Redesigning a minibinder for a bacterial DUF2889 protein

The target is a bacterial protein containing a DUF2889 domain. Its binding site combines a largely hydrophobic helical surface with several loops and arginine side chains.

The target sequence is: MTLQFLRNKVIEVEPRPDGDLSVSWRLTDDLLKAEIQLIVQPPELEIIEAEARLERYPPLSCRDASNLIKKVEGVSIGSGLRKILAGLLGGTVGCSILMDAVLESSNAVILHFTRPGIEAGETVADPDKKLAALRERLKTNPRLVRSCIAFQDESPIMAGLNL

The starting design is an 83-residue helical minibinder: SKEREKAIKEMKKLKKKFAKKADKKLAKEFSKTAKKSPNPEVKILLNALGFMVDDADDDDDDDPYKNFIIIIKMEQIINILKQ

Predicted complex (target, then binder):
């Protein structure tokens, strides 16, 4: 068996005993081998530690990644994050790999805190109650209506809602 | 309590604003509300909403997955406040 091009991207969020979050972002393919590690502190979601390691990377743009990533220490995950990261990690002297890694790690932190809300809905065993809850969500959140194939007018979920 | 009821009313107001328009002004309102929140679980979720709504404003298209996650987080906050 001959392998073709393979890219693995793995993002892990692990709660620490002190309540902080350890976030690992790793990308490995034929061209790149890059890793960042963040420590994120609730409730402000401040990045209190940041480390980066680029073993294979495009030349020059990411050469000083271990110094560059330290610029994100003290930054909180919240409104304006993308603009702040663009200023710190973007531009002619920045590293798009690091900027992407931090943004993706931030999203993983957010998804980590979404799990309890999703799991609470999953404990409802009655399918009619699940459907009713979804339909009520559609009534009160019009931005979802027709936003994907599941929420088109012809979908069984949408029957009778007249949205 | 009256503080809890006021917080729920504020969250329902922010939810209505999201239904109309997700913009950077709303993202800042979530972050400002997070700074004022005494409940650490609510503060976490409000900071997350600030990031997500800000990021959604940079897209030309409504992303149904992202919008669904935002809605779940607003519901989580309201549920915590109602307990």
């Amino acid at each position: 068996m001959t392998l073709q091009f393979l890219r693995n991207k793995v993002i892990e969020v692990e709660p620490r005993p002190d309540g902080d979050l350890s976030v690992s972002w790793r990308l490995t393919d034929d061209l790149l081998k890059a890793e960042i590690q963040l420590i994120v502190q609730p409730p402000e979601l401040e990045i209190i530690e940041a480390e980066a390691r680029l073993e294979r990377y495009p030349p020059l743009s990411c050469r000083d990644a271990s110094n560059l990533i330290k610029k994100v220490e003290g930054v909180s995950i919240g409104s304006g994050l993308r603009k702040i990261l663009a200023g710190l990690l973007g531009g002619t002297v920045g590293c798009s790999i690091l900027m992407d890694a931090v943004l993706e790690s931030s999203n993983a932190v957010i998804l980590h805190f979404t799990r309890p809300g999703i799991e609470a809905g999953e404990t409802v065993a009655d399918p009619d109650k699940k459907l009713a809850a979804l339909r009520e969500r559609l009534k009160t959140n019009p931005r979802l209506v027709r936003s994907c194939i599941a929420f088109q007018d012809e979908s069984p979920i949408m029957a009778g809602l007249n949205l | 309590s009256k503080e809890r009821e006021k917080a729920i009313k504020e969250m329902k107001k922010l939810k209505k604003k999201f239904a109309k328009k997700a913009d950077k002004k709303l993202a800042k309102e979530f972050s400002k509300t997070a700074k004022k929140s005494p409940n650490p679980e609510v503060k976490i979720l409000l900071n997350a909403l600030g990031f997500m709504v800000d990021d959604a404003d940079d897209d030309d298209d409504d992303d149904p997955y992202k919008n669904f996650i935002i809605i779940i987080k607003m519901e989580q906050i309201i549920n915590i406040l109602k307990q």

Binder helix 3 lies against the target loops around P43 and S79 and the target helix bearing I110. Binder helix 4 extends from that helix toward target residues R137 to C148, a stretch also reached by binder helix 1. Every structure and outcome here comes from computation, with nothing measured in the laboratory. Each variant is built on the best design so far, called the baseline, and edits always name binder residues.

The first variant is K15Y+I44F. Binder K15 grazes target T140 and N141, while I44 nestles among target P42, P43 and F113. The result is a predicted loss, and the edits are dropped. The binder can no longer be placed reliably. A phenyl ring may be too large for the space at position 44, although the tyrosine could also be responsible.

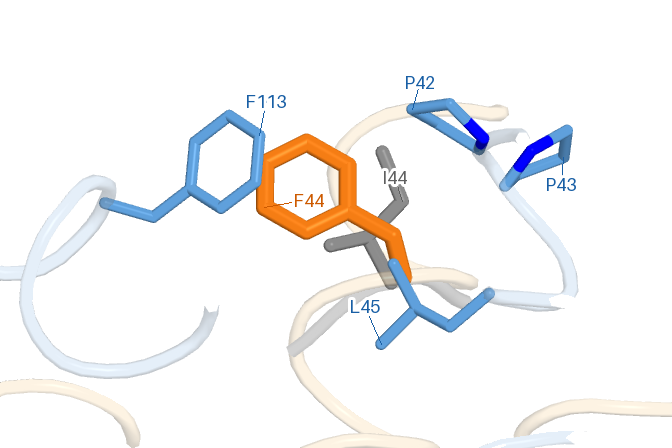
Binder edit I44F, with the old side chain in gray, the new one in orange, and target P42, P43, L45 and F113 in blue. The close-ups each come from a single predicted structure, whose polar contacts are dashed; the text counts only contacts that most of the models share.

In F51H+I71V, the original phenylalanine touches target I77, G78, L81, L103, S106 and I110, and the isoleucine meets target R137, N141 and L144. The variant scores about level with the baseline and is not kept. Histidine loses target L103 and S106, valine keeps the same partners, and binder I44 gains target L45. Both smaller residues seem to preserve enough packing.

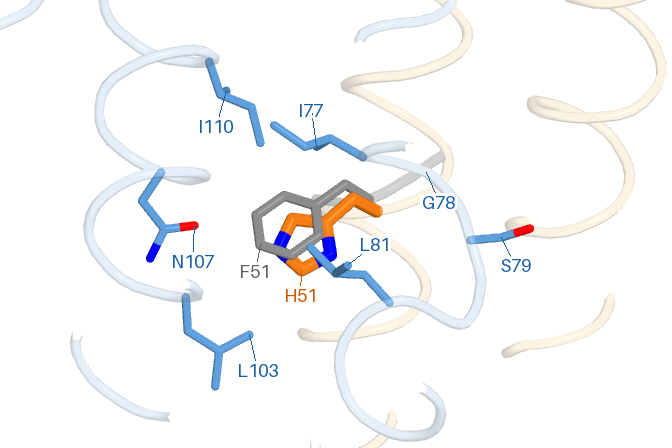
F51H among target I77, G78, L81, L103 and I110.

A19M+P40M replaces residues resting against target P142 and P43, respectively. Predicted affinity is essentially unchanged, so the baseline stays. Both contacts persist, and M19 also reaches target N141. Binder K15 and F18 gain hydrogen bonds while binder S31 loses one, suggesting changes that cancel.

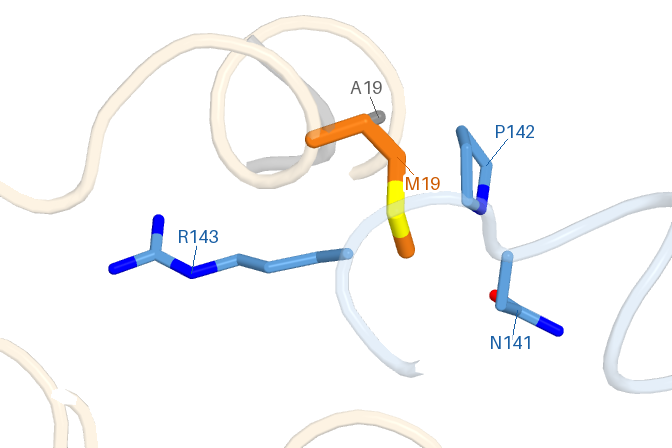
A19M beside target N141, P142 and R143.

Next comes D55E+A56L. Binder D55 forms a salt bridge with target R82, whereas A56 has no consistent partner. This pair gives a predicted gain and becomes the baseline. Glutamate keeps the bridge, and leucine brushes target R143. Binder F51 now touches target N107, and binder N67 hydrogen-bonds to target R143. The longer acid or the added hydrophobic bulk may seat the helices better, but their effects cannot be separated.

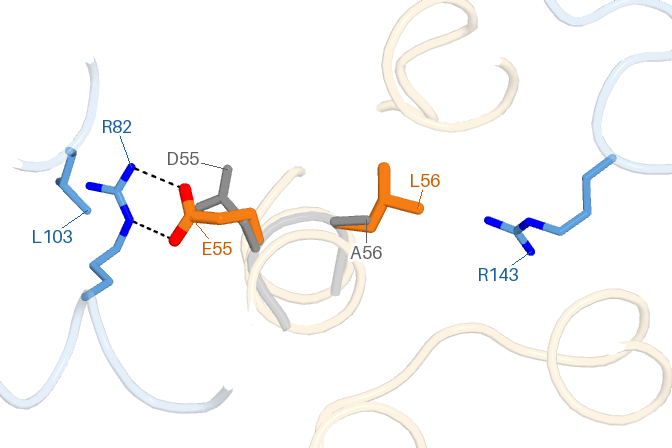
D55E+A56L with target R82, L103 and R143.

A48Y+P64L changes an alanine lying against target I110 and a helix 4 proline touching target S147 and C148. It scores far below the baseline and is discarded. No dependable binding arrangement emerges. Tyrosine may not fit where a methyl group sat, and removing proline may disturb the local backbone.

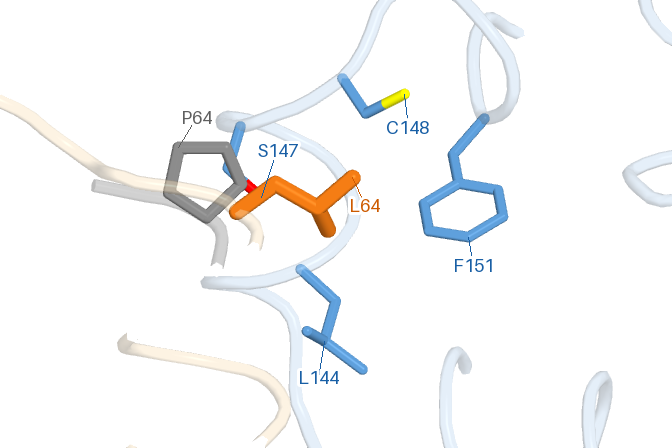
P64L near target L144, S147, C148 and F151.

The single edit E75R reverses the charge of a residue paired with target R137. The calculation shows no clear preference, and glutamate stays. Arginine puts like charges close together, while target R143 trades its salt bridge with binder D62 for a hydrogen bond to the backbone of binder D61. The bridge at position 75 apparently contributes little, as is common for ion pairs exposed to water.

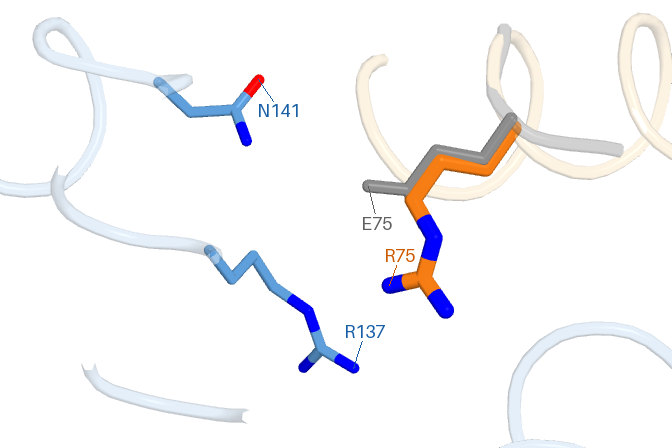
E75R beside target R137 and N141.

In L45F+D54F, the original leucine only skims target F113, while the aspartate touches target S79 and hydrogen-bonds to the backbone of target G80. The pair is expected to reduce affinity and is dropped. Binder F45 settles against target F113, and F54 meets target S79, G80 and K83. However, the bond to G80 disappears, as does one from binder K73 to the backbone of target I110. The added packing may not repay these losses.

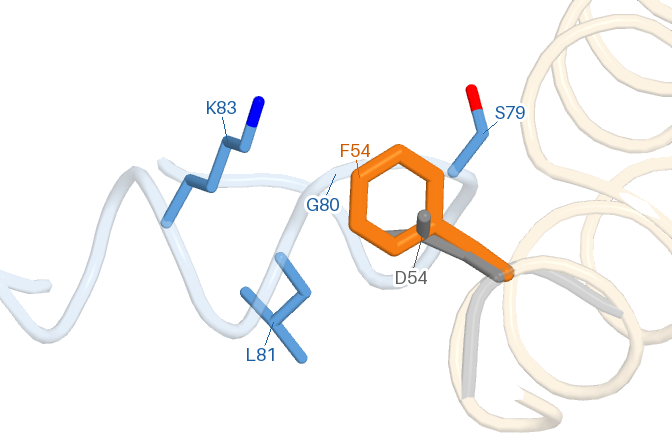
D54F with target S79, G80, L81 and K83.

D54Y+E75V replaces the same aspartate along with the glutamate that pairs with target R137. The calculation disfavors this variant, leaving the baseline in place. Tyrosine touches target S79 and G80 without the hydrogen bond, and valine finds no lasting partner. Because position 75 tolerates charge reversal, position 54 is the likelier cause: neither aromatic residue replaces the carboxylate's bond to the target backbone.

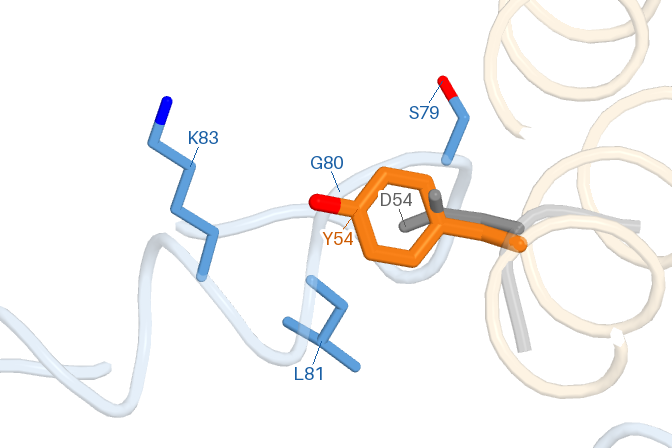
D54Y with target S79, G80, L81 and K83.

A19Y+K73W alters the alanine beside target P142 and a lysine that hydrogen-bonds to target T114 and the backbone of target I110. The variant roughly ties with the baseline and is not adopted. Tyrosine touches target N141 and bonds to the backbone of target T140. Tryptophan retains both of the lysine's neighbors but only the bond to T114. These positions appear to have room for quite different side chains.

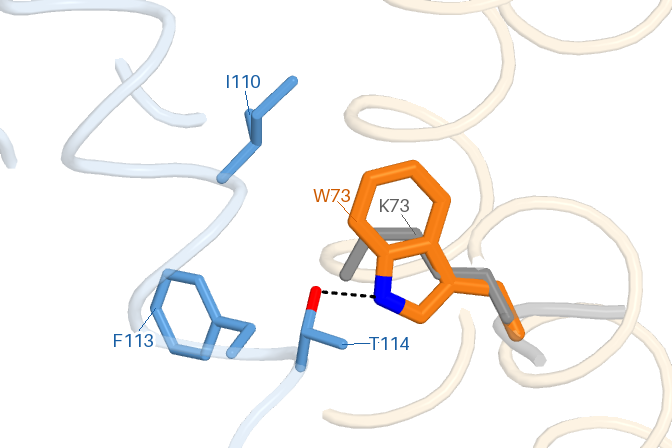
K73W against target I110, F113 and T114.

G50Q adds a side chain where the binder makes only glancing contact with target G78 and S79. The predicted loss is large, so glycine is retained. Glutamine contacts both residues and bonds to the S79 backbone, but binder S31 loses its hydrogen bonds to S79, and binder P40 separates from target P43. The new side chain probably takes space the target loop needs, making its own contacts at the expense of existing ones.

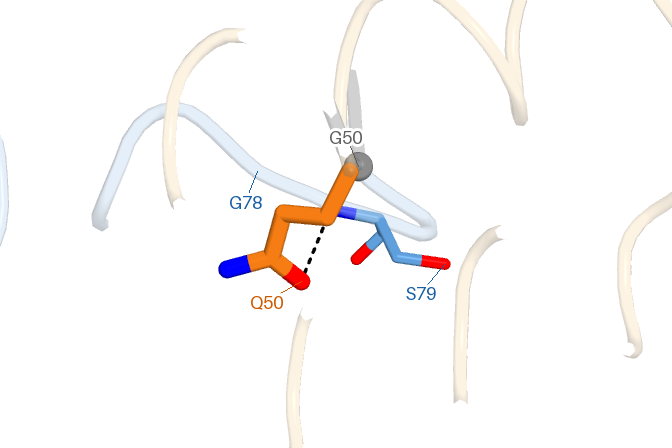
G50Q beside target G78 and S79.

A48S adds a hydroxyl to the alanine facing target I110. This edit is expected to enhance affinity and is carried forward. Serine touches the same residue, with no new hydrogen bond to the target, so the contacts do not explain the gain. Its small size is at least consistent with a tight space that would exclude tyrosine.

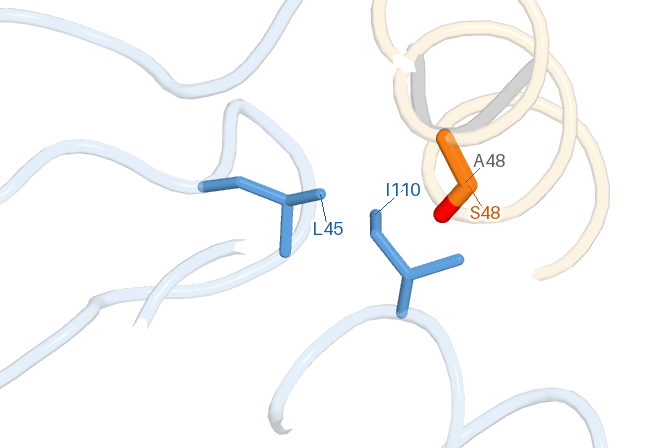
A48S near target L45 and I110.

A19N+K73L returns to the alanine touching target P142 and the lysine bonded to target I110 and T114. It scores above the baseline and replaces it. Asparagine keeps the P142 contact, while leucine gives up the hydrogen bonds and touches its neighbors only lightly. Binder K15 now bonds to target N141, binder D58 regains a salt bridge with target R82 seen in the starting design, and binder F51 loses target L103. Removing a charge from a hydrophobic surface may help, though asparagine could equally account for the result.

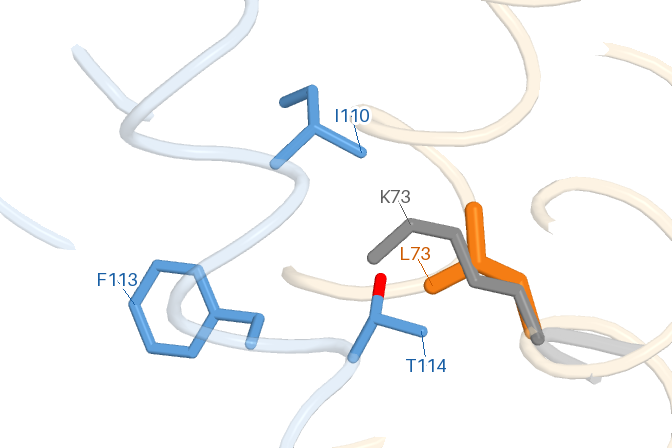
K73L with target I110, F113 and T114.

K15R+I71T changes the lysine newly bonded to target N141 and the isoleucine contacting target R137, N141 and L144. The calculation favors the pair, and both edits enter the baseline. Arginine merely grazes target T140 and N141, and threonine loses L144. Binder N19, however, gains contact with target N141 and a hydrogen bond to the backbone of target R143. The benefit may therefore be indirect, with the target loop fitting better against binder helix 1.

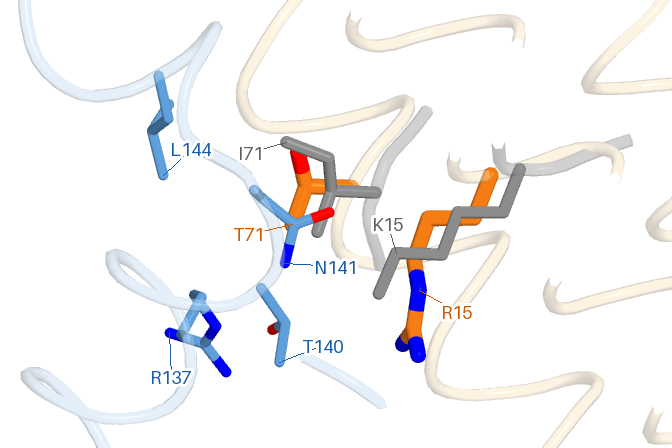
K15R+I71T among target R137, T140, N141 and L144.

In S48K+F68H, the serine being replaced faces target I110, and the phenylalanine currently rests against target I118. A large predicted loss follows, and neither edit is kept. The binder's placement becomes uncertain. Histidine may contribute, but both variants with a large residue at position 48 fare very poorly, which points to crowding there.

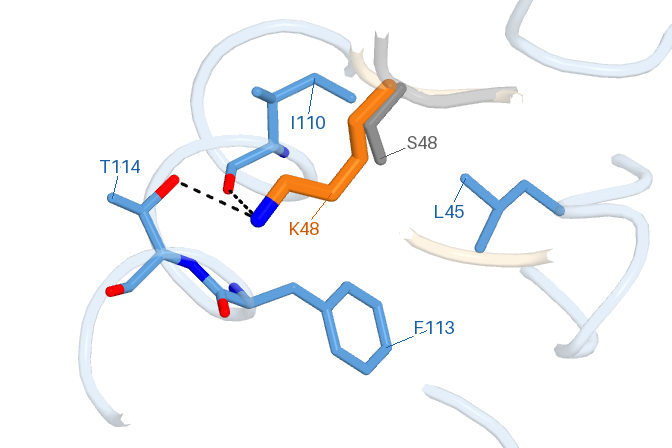
S48K near target L45, I110, F113 and T114.

I69E+I72W replaces two helix 4 isoleucines, the first touching target L111 and T114, the second target T114, G117 and I118. The variant scores below the baseline and is set aside. Glutamate retains only faint contact with L111, while tryptophan meets T114 and target R137 but leaves G117 and I118. Binder F68 gains neighbors, yet binder Y65 loses target L111 and binder Q76 loses its bond to the backbone of target F113. Added charge, bulk or both probably shift the helix on this surface.

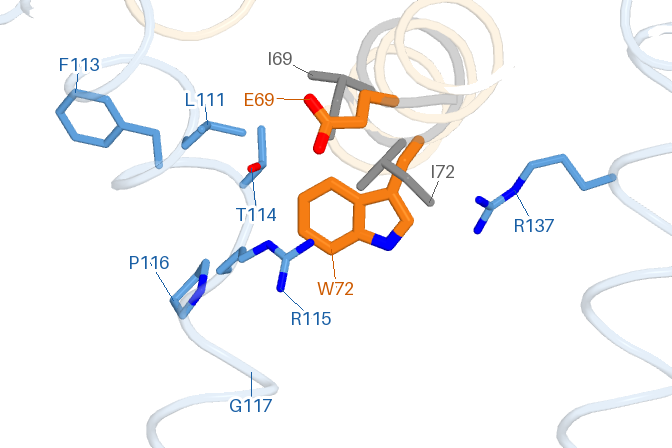
I69E+I72W with target L111, F113, T114, G117 and R137.

A22P edits a binder loop residue at the edge of contact with target R143. Expected affinity stays about the same, and alanine is retained. Proline makes fuller contact with R143, but that arginine loses its links to binder D62 and N67, and binder D58 loses its bridge to target R82. The new packing may offset the lost polar contacts.

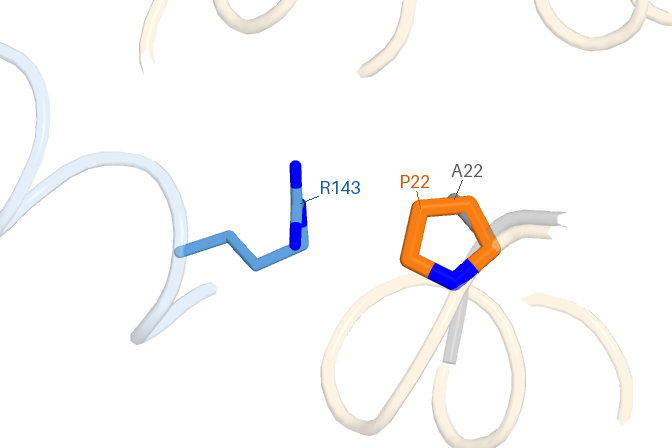
A22P beside target R143.

M52L+N67Y changes a methionine touching target I110 and an asparagine hydrogen-bonded to target R143. The outcome is a predicted loss, so the baseline stands. Both replacements keep those interactions, and binder F51 and E55 add packing, but binder D62 loses its salt bridge to R143. That bridge also disappears in variants with unchanged outcomes, so the contacts offer no clear explanation.

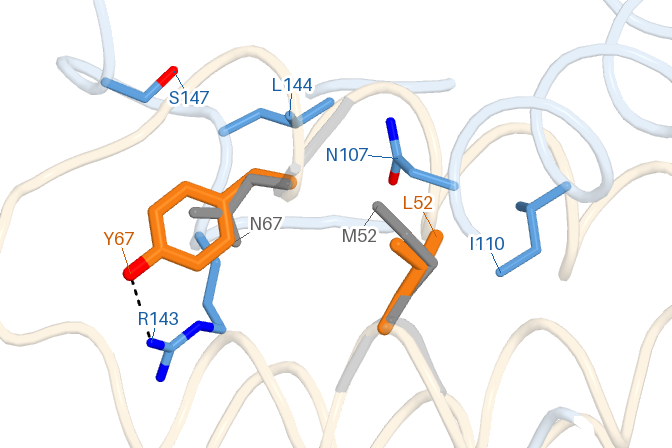
M52L+N67Y with target N107, I110, R143, L144 and S147.

The best design carries K15R+A19N+A48S+D55E+A56L+I71T+K73L. It scores far above the starting design, and its interface is predicted with confidence.

Its sequence is: SKEREKAIKEMKKLRKKFNKKADKKLAKEFSKTAKKSPNPEVKILLNSLGFMVDELDDDDDDDPYKNFIITILMEQIINILKQ

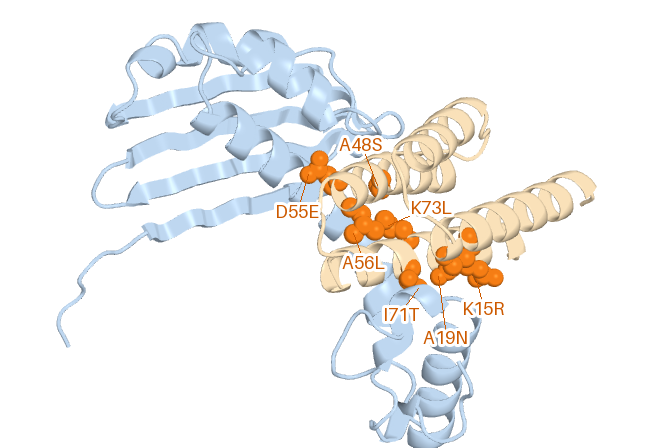
The final complex, with the target in pale blue, the binder in pale orange and the side chains that differ from the start as orange spheres.

The predictions favor a binder whose helix 3 fits closely against the target, with glycine at position 50 beside target G78 and S79, and serine at 48 against target I110. Hydrophobic packing comes from binder I44 at target P42, P43 and F113, binder F51 and M52 around target I110, and binder I69 and I72 along target L111 to I118. Position 51 appears to accept histidine as well.

Around this core, the favored designs keep binder S31 and D54 hydrogen-bonded to the target loop at S79 and G80, and acids at binder positions 55 and 58 facing target R82. Binder N19, D62 and N67 supply polar partners for target R143. Binder positions 19, 71, 73 and 75 are more permissive, and the edits at 15, 19, 55, 56, 71 and 73 are supported only as pairs.

The predictions argue most directly against replacing binder G50 with a side chain as large as glutamine. Paired edits also suggest avoiding bulk at binder positions 44, 48 and 72, an aromatic ring at 54 and an acid at 69. On this target, a residue that adds contacts of its own can still lower predicted affinity when its neighbors lose theirs.